Interviewer: The target is a G domain-containing protein from Ralstonia: MTEVFARQVLILIGQNNTGKTSFQRHLLNYLCKEDKTRLRTNRSWPVKHQDAPRRFNSIYFANRSYQELRSTLPPIRKYVADALDTGAALTILSSHADASSTLDIEAMYEVSMERGYNPSVAFFSNGFNSYCKMYSKSYNWHERFIISNTRVRPQKNEKELIQSQLKLIAEDFGNLLMRRAALW

The starting design is a minibinder of 63 residues: MAARIEAEPPPGPLPASRSAVREKTVPYRFSTARYDWEEIATIALDADGNVWIRFETKPRPRD

Predicted structure:
Amino acid sequence: MTEVFARQVLILIGQNNTGKTSFQRHLLNYLCKEDKTRLRTNRSWPVKHQDAPRRFNSIYFANRSYQELRSTLPPIRKYVADALDTGAALTILSSHADASSTLDIEAMYEVSMERGYNPSVAFFSNGFNSYCKMYSKSYNWHERFIISNTRVRPQKNEKELIQSQLKLIAEDFGNLLMRRAALW
Amino acid sequence: MAARIEAEPPPGPLPASRSAVREKTVPYRFSTARYDWEEIATIALDADGNVWIRFETKPRPRD
């Protein structure tokens, strides 16, 4: 008897300083019971949260947008395929939102569909540009998320406020994922 | 608290609906202080064994 589960890809789209990497780190710490101060490696992690359904047993994190490390990474289609080959229930990838990113996002979508992964996308409200708008409409995403993060005015404790906000958002998103995963 | 996550419906049909071997719709309900929410998952299995899934979340007034 072969068990069949819905496998998921989530693409975080936004330019630098929208919070994608910090969001992923907080999500890792929440879902996987880690205490990382930096997300350093692209790898799969076991999900350990007590409320996670059994089929949500693993999650892959990529630490940076593909475009930030393109010169040292494989071509985009191999990069995506390698991430999916780890076999995680959810694979999270990141991309910039600019002209040079359009073909990369297309490849992320296409490889996911070719391999039977359900493609979803998340945008950050503090960086929702015309490319984000175009990407949201260009592909048949199975889900589209808007993460509403408030820009923090320059002030003495700005970095602490940004991280606190991103932690709350990531935990809320982790709870949403665990609810969704009951039906994967 | 300003943090929130919004989900929007997909822009087009589920791909497996064009070649689905099996389709199933599963209502899932949850409550917040203001609304009862209905979440509907559409799940399809295609001939290659892929499982495709989408969610649509709808608010409804409490009764």

Where do the two meet?

Designer: All structures and outcomes here are computed, not measured. The binder's first strand pairs with the target strand running from R144 to S148, and the loop after it passes target N140 and H142. The binder's fourth strand lies against target A6, N118, H142 and E143, while its middle strands face a target helix carrying R179, R180 and L183.

Interviewer: What does A to D at position 41 of the binder do?

Designer: The design ranks worse than the start. Binder A41, in the third strand, only grazes target L183, and the aspartate version cannot be placed reliably on the target. A charge beside that leucine is probably unwelcome.

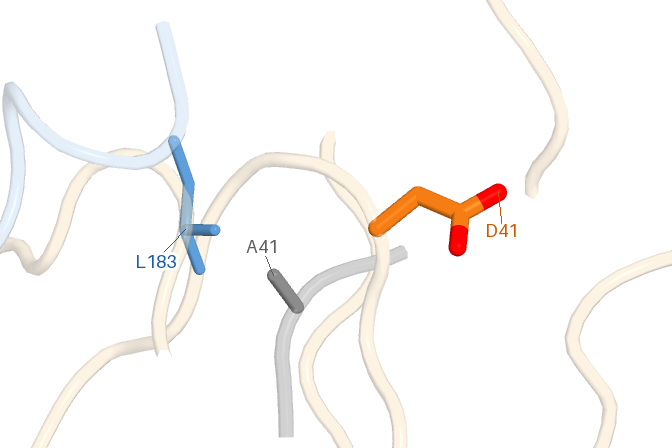
A to D at position 41 is overlaid on the earlier pose near target L183, with the old side chain gray, the new one orange and the target's residues blue. Throughout, dashed lines are the polar contacts of just the one model drawn; some don't hold up in repeat predictions, and the text doesn't count them.

Interviewer: And L to S at position 14?

Designer: Computed binding goes down. In the binder's loop, L14 rests against target H142, whereas serine yields no dependable model of the complex. A small polar group likely cannot cover the histidine ring as leucine does, so L14 stays.

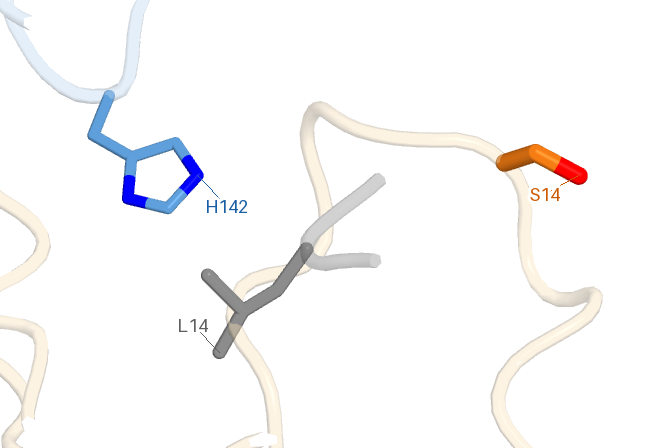
L to S at position 14 is overlaid on the earlier pose beside target H142.

Interviewer: What about A to S at position 3?

Designer: It ranks worse than the start. Binder A3 sits just before the first strand and brushes target S148. With serine the binding arrangement is uncertain, and so faint a contact does not explain the loss.

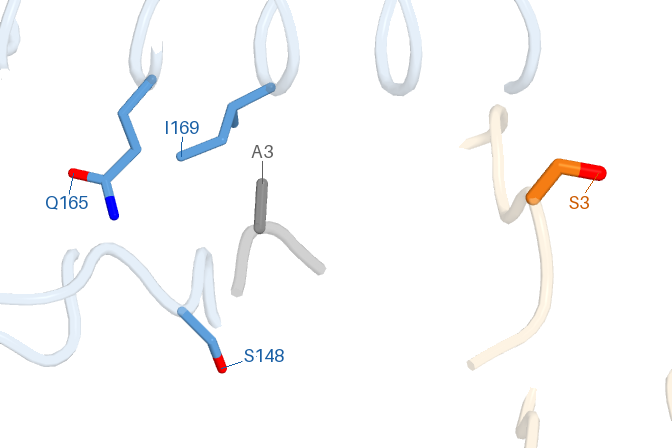
A to S at position 3 is overlaid near target S148, Q165 and I169.

Interviewer: How does P to D at position 13 fare?

Designer: The modelled interaction gets weaker, leaving the start as the best design so far. Binder P13 hydrogen-bonds through its backbone to target N140, and the mutant has no trustworthy placement. Aspartate keeps the backbone carbonyl, so what is lost may be proline's restraint on the loop.

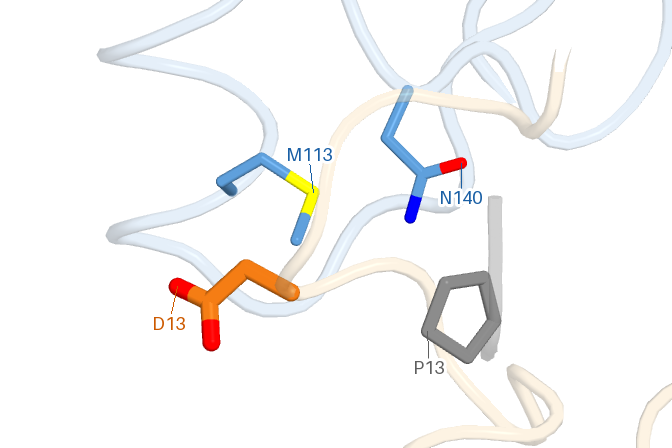
P to D at position 13 is overlaid near target M113 and N140.

Interviewer: What happens with P to L at position 11?

Designer: Computed binding goes up sharply, and this becomes the best design so far. In the binder's loop, proline lies against target N140 and R144, while leucine lies against K137 and R144. Lysine and arginine have long hydrocarbon stems beneath their charged tips, which plausibly suit leucine's greater reach.

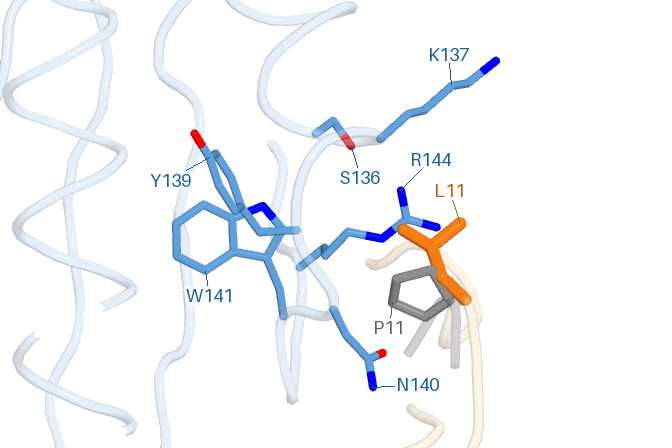
P to L at position 11 is shown among target residues including K137, N140 and R144.

Interviewer: With L11 in place, what about P to A at position 15, S to R at position 31 and E to D at position 39 together?

Designer: That design ranks far worse and is dropped. Beforehand, binder P15, in a helix, touches target M113 and H142, binder S31 has no lasting contact, and binder E39 forms a salt bridge with target R180. The mutant complex is too uncertain to interpret, and this design alone cannot assign the blame.

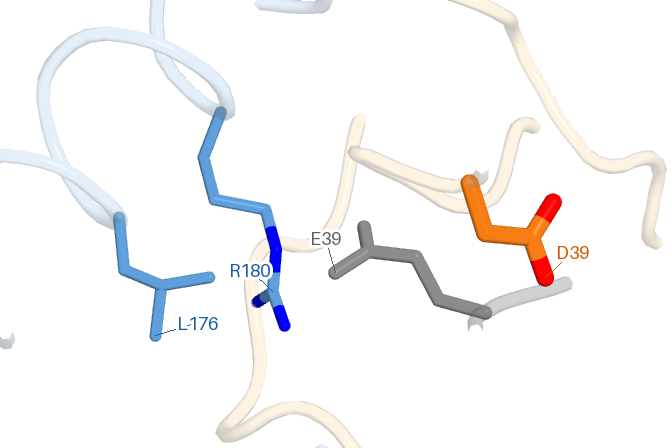
E to D at position 39 is overlaid near target L176 and R180.

Interviewer: And E to D at position 6?

Designer: It is predicted to destabilize the complex greatly, so glutamate stays. Binder E6 pairs backbone to backbone with target I146, and no reliable arrangement emerges with aspartate. The charge is unchanged, but aspartate is shorter and generally less suited to strands, which may disturb the pairing.

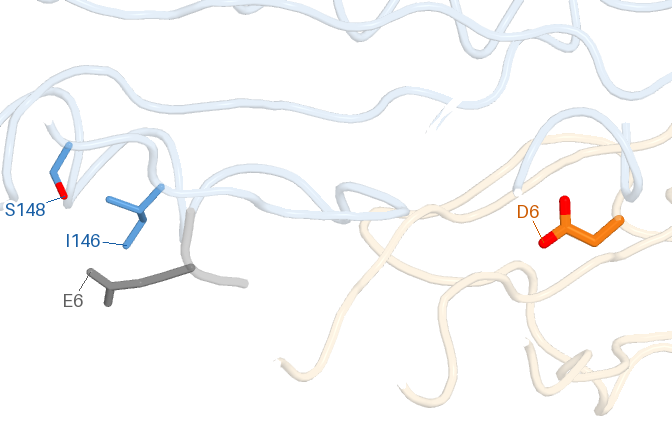
E to D at position 6 is overlaid beside target I146 and S148.

Interviewer: What does A to I at position 20 do?

Designer: The design ranks about the same, and the mutation is not kept. Neither residue at this binder loop position holds a contact with the target. Elsewhere, binder R18 gains a hydrogen bond to the backbone of target M113, while binder I53 loses touch with target L183, changes that may offset each other.

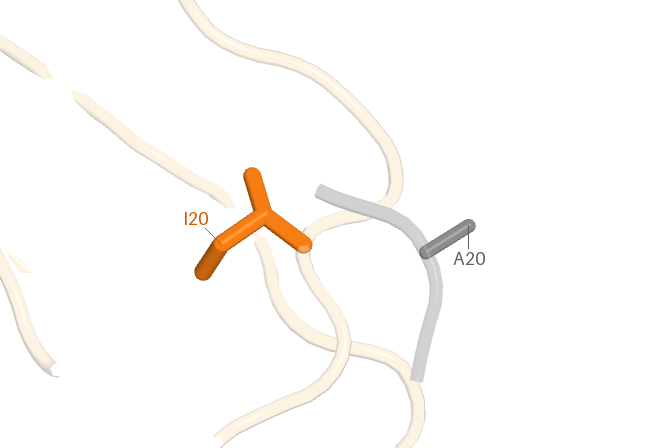
A to I at position 20 is shown with no target residue close enough to draw.

Interviewer: How about R to Q at position 54?

Designer: The modelled interaction gets much weaker, and the design is set aside. Binder R54, in the fourth strand, leans on target H142, and the glutamine version finds no convincing fit. In this sequence, arginine's length or charge may help seat the strand.

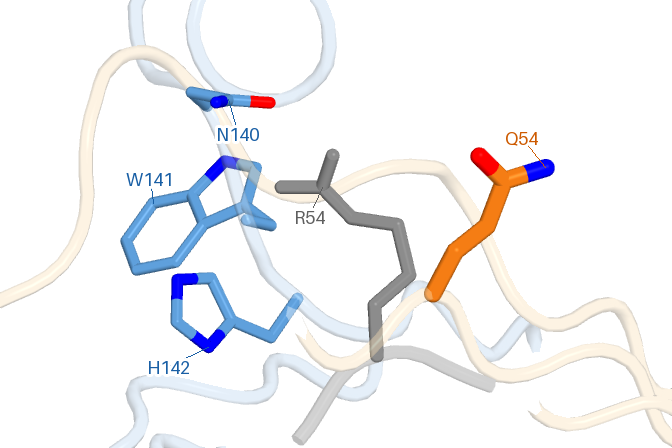
R to Q at position 54 is overlaid near target N140, W141 and H142.

Interviewer: And Y to L at position 28?

Designer: It ranks better and joins L11 in the best design so far. Both side chains, on the binder's second strand, rest on target R179, so the new contacts lie elsewhere. Binder V26 now meets target L183, the backbone of binder R29 hydrogen-bonds to target R179, and binder E6 hydrogen-bonds to target S148. The smaller leucine may let the strand settle closer to the target helix.

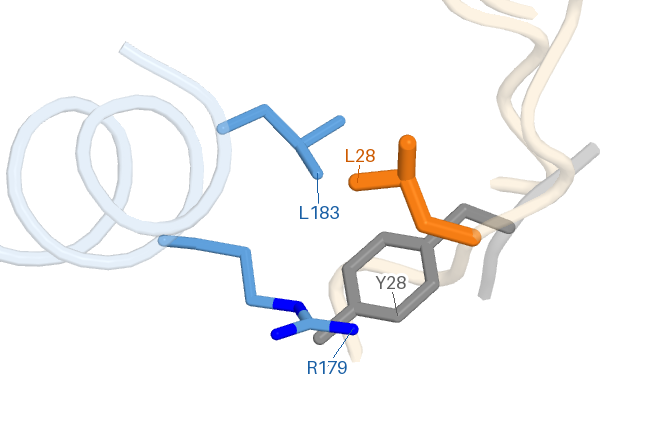
Y to L at position 28 is shown with target R179 and L183.

Interviewer: What comes of F to W at position 55?

Designer: Computed binding is essentially unchanged, so the design is not adopted. Either ring on the binder's fourth strand sits against target E143, R180 and L183. With tryptophan there is also a backbone-to-backbone hydrogen bond with target H142, though it brings no clear benefit here.

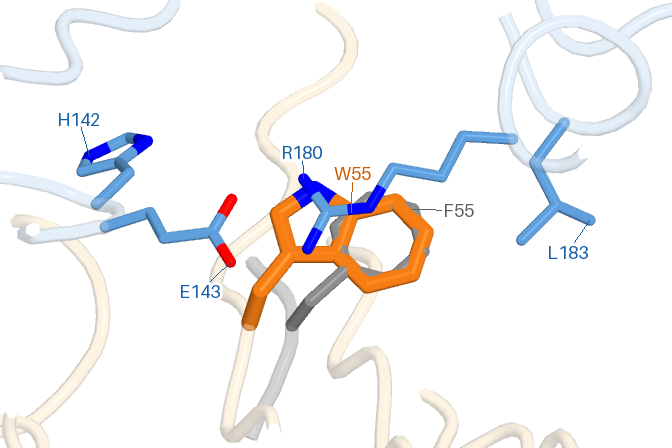
F to W at position 55 is shown with target H142, E143, R180 and L183.

Interviewer: What about P to A at position 15 by itself?

Designer: Computed binding goes down steeply, and the best design so far stands. Binder P15 nestles against target M113 and H142, while the alanine version cannot be positioned with confidence. Alanine offers less surface and a more flexible backbone, either of which could be costly in this sequence.

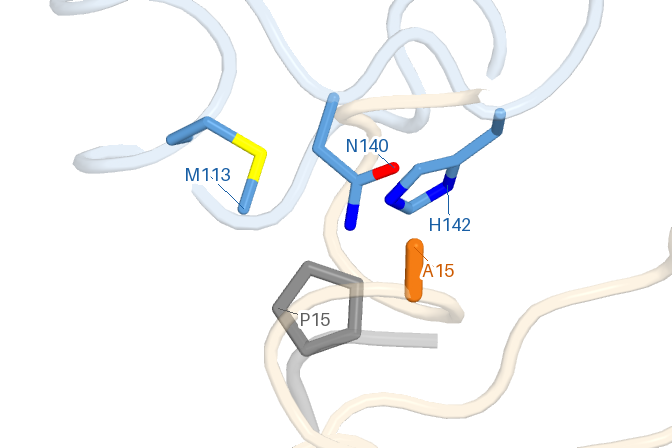
P to A at position 15 is overlaid near target M113, N140 and H142.

Interviewer: And P to R at position 13?

Designer: It ranks far worse, so proline stays. The backbone of binder P13 bonds to target N140, and arginine leaves no credible complex to inspect. Since both a negative and a positive replacement lose, proline's shape is probably what matters.

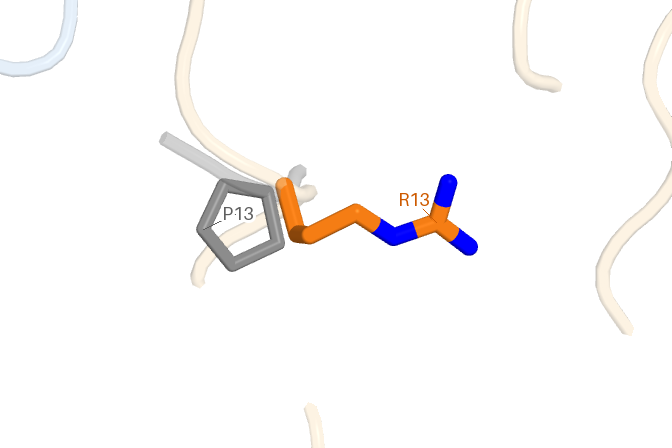
P to R at position 13 is overlaid on the earlier pose, with no target residue close enough to draw.

Interviewer: What if P to A at position 15, R to Q at position 54 and F to W at position 55 come together?

Designer: The combination is predicted to stabilize the complex and becomes the best design so far. Binder A15 gives up proline's contacts with target M113 and H142 and only skims N140. Binder Q54 still rests on target H142 but lacks the hydrogen bond to N140 that arginine makes in the preceding best design. Binder W55 keeps the ring contacts and adds the backbone bond with target H142, while binder I5 trades target I169 for F145.

Singly, two of these mutations rank far worse, although the glutamine result comes from a design without L28, and the third makes no difference. Perhaps they accommodate one another around target H142, but the contacts do not explain the reversal, and no one mutation earns the credit.

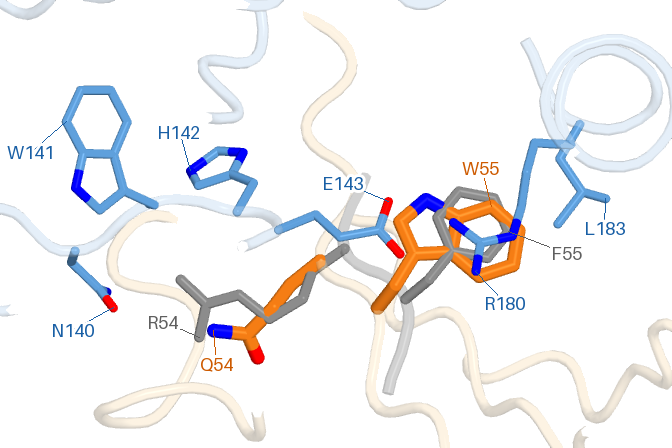
F to W at position 55 and R to Q at position 54 are shown with target residues including N140, H142, E143, R180 and L183.

Interviewer: On that design, what does S to R at position 31 do?

Designer: The modelled interaction gets far weaker, so serine stays. Neither residue at this spot in the binder's second strand touches the target consistently. Binder E39 gains a salt bridge with target R179, but binder F30 parts from target N175 and binder T57 loses its hydrogen bond to target R180. The harm looks indirect, perhaps from added positive charge shifting the sheet along an arginine-bearing helix.

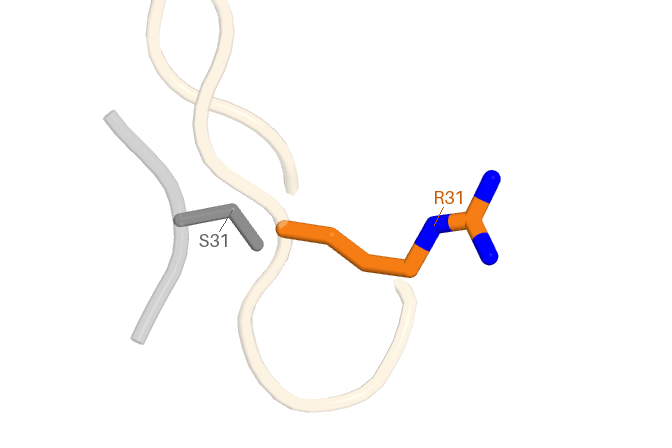
S to R at position 31 is shown with the old binder overlaid on the new pose and no target residue close enough to draw.

Interviewer: How about Y to F at position 35, E to D at position 39 and D to E at position 63?

Designer: The design ranks far worse and is not kept. Binder Y35 touches and hydrogen-bonds to target D172, binder E39 pairs with the charge of target R180, and binder D63, at the chain's end, has no stable contact. The mutant's placement is unresolved. Phenylalanine lacks the hydroxyl and aspartate has less reach, so either could be responsible, but neither is isolated.

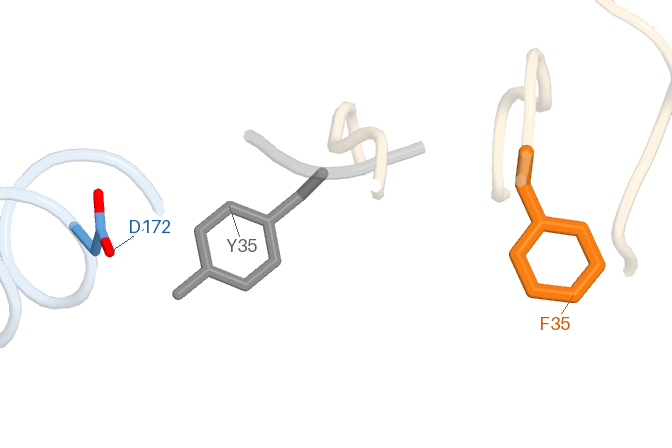
Y to F at position 35 is overlaid beside target D172.

Interviewer: Which design is best overall?

Designer: It carries L11, A15, L28, Q54 and W55, ranks far better than the start and has a confidently predicted interface: MAARIEAEPPLGPLAASRSAVREKTVPLRFSTARYDWEEIATIALDADGNVWIQWETKPRPRD

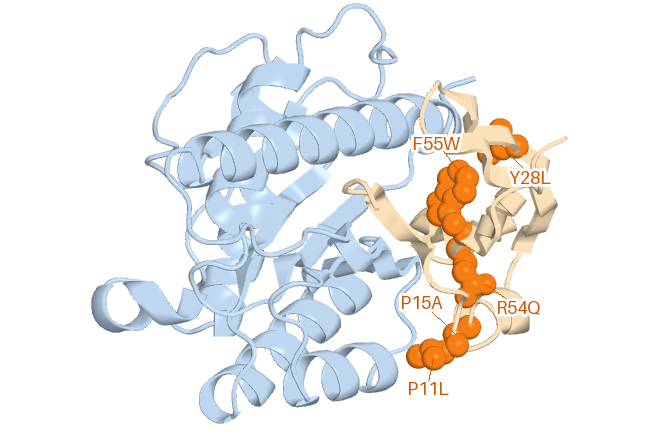
The whole final complex is shown with the target pale blue, the binder pale orange and the side chains that differ from the start as orange spheres.

Interviewer: So what does this target want from a binder?

Designer: The predictions favor backbone pairing supported by nonpolar side chains. Binder R4, E6 and E8 pair with target S148, I146 and R144, while binder V51 to W55 cover the surface around target N118 and H142. In the binder's loop, they favor leucine at 11 against target K137 and R144, proline at 13 and leucine at 14. Facing the target helix, they favor leucine over tyrosine at 28 and accept either large ring at 55. Binder Y35 and E39 appear worth keeping for target D172 and R180, though that evidence comes only from combined mutations.

The predictions disfavor aspartate at binder positions 6 and 41, serine at 3 and 14, a charged residue at 13 and arginine at 31. Alanine at 15 and glutamine at 54 are disfavored singly, and come out ahead only as a set with tryptophan at 55.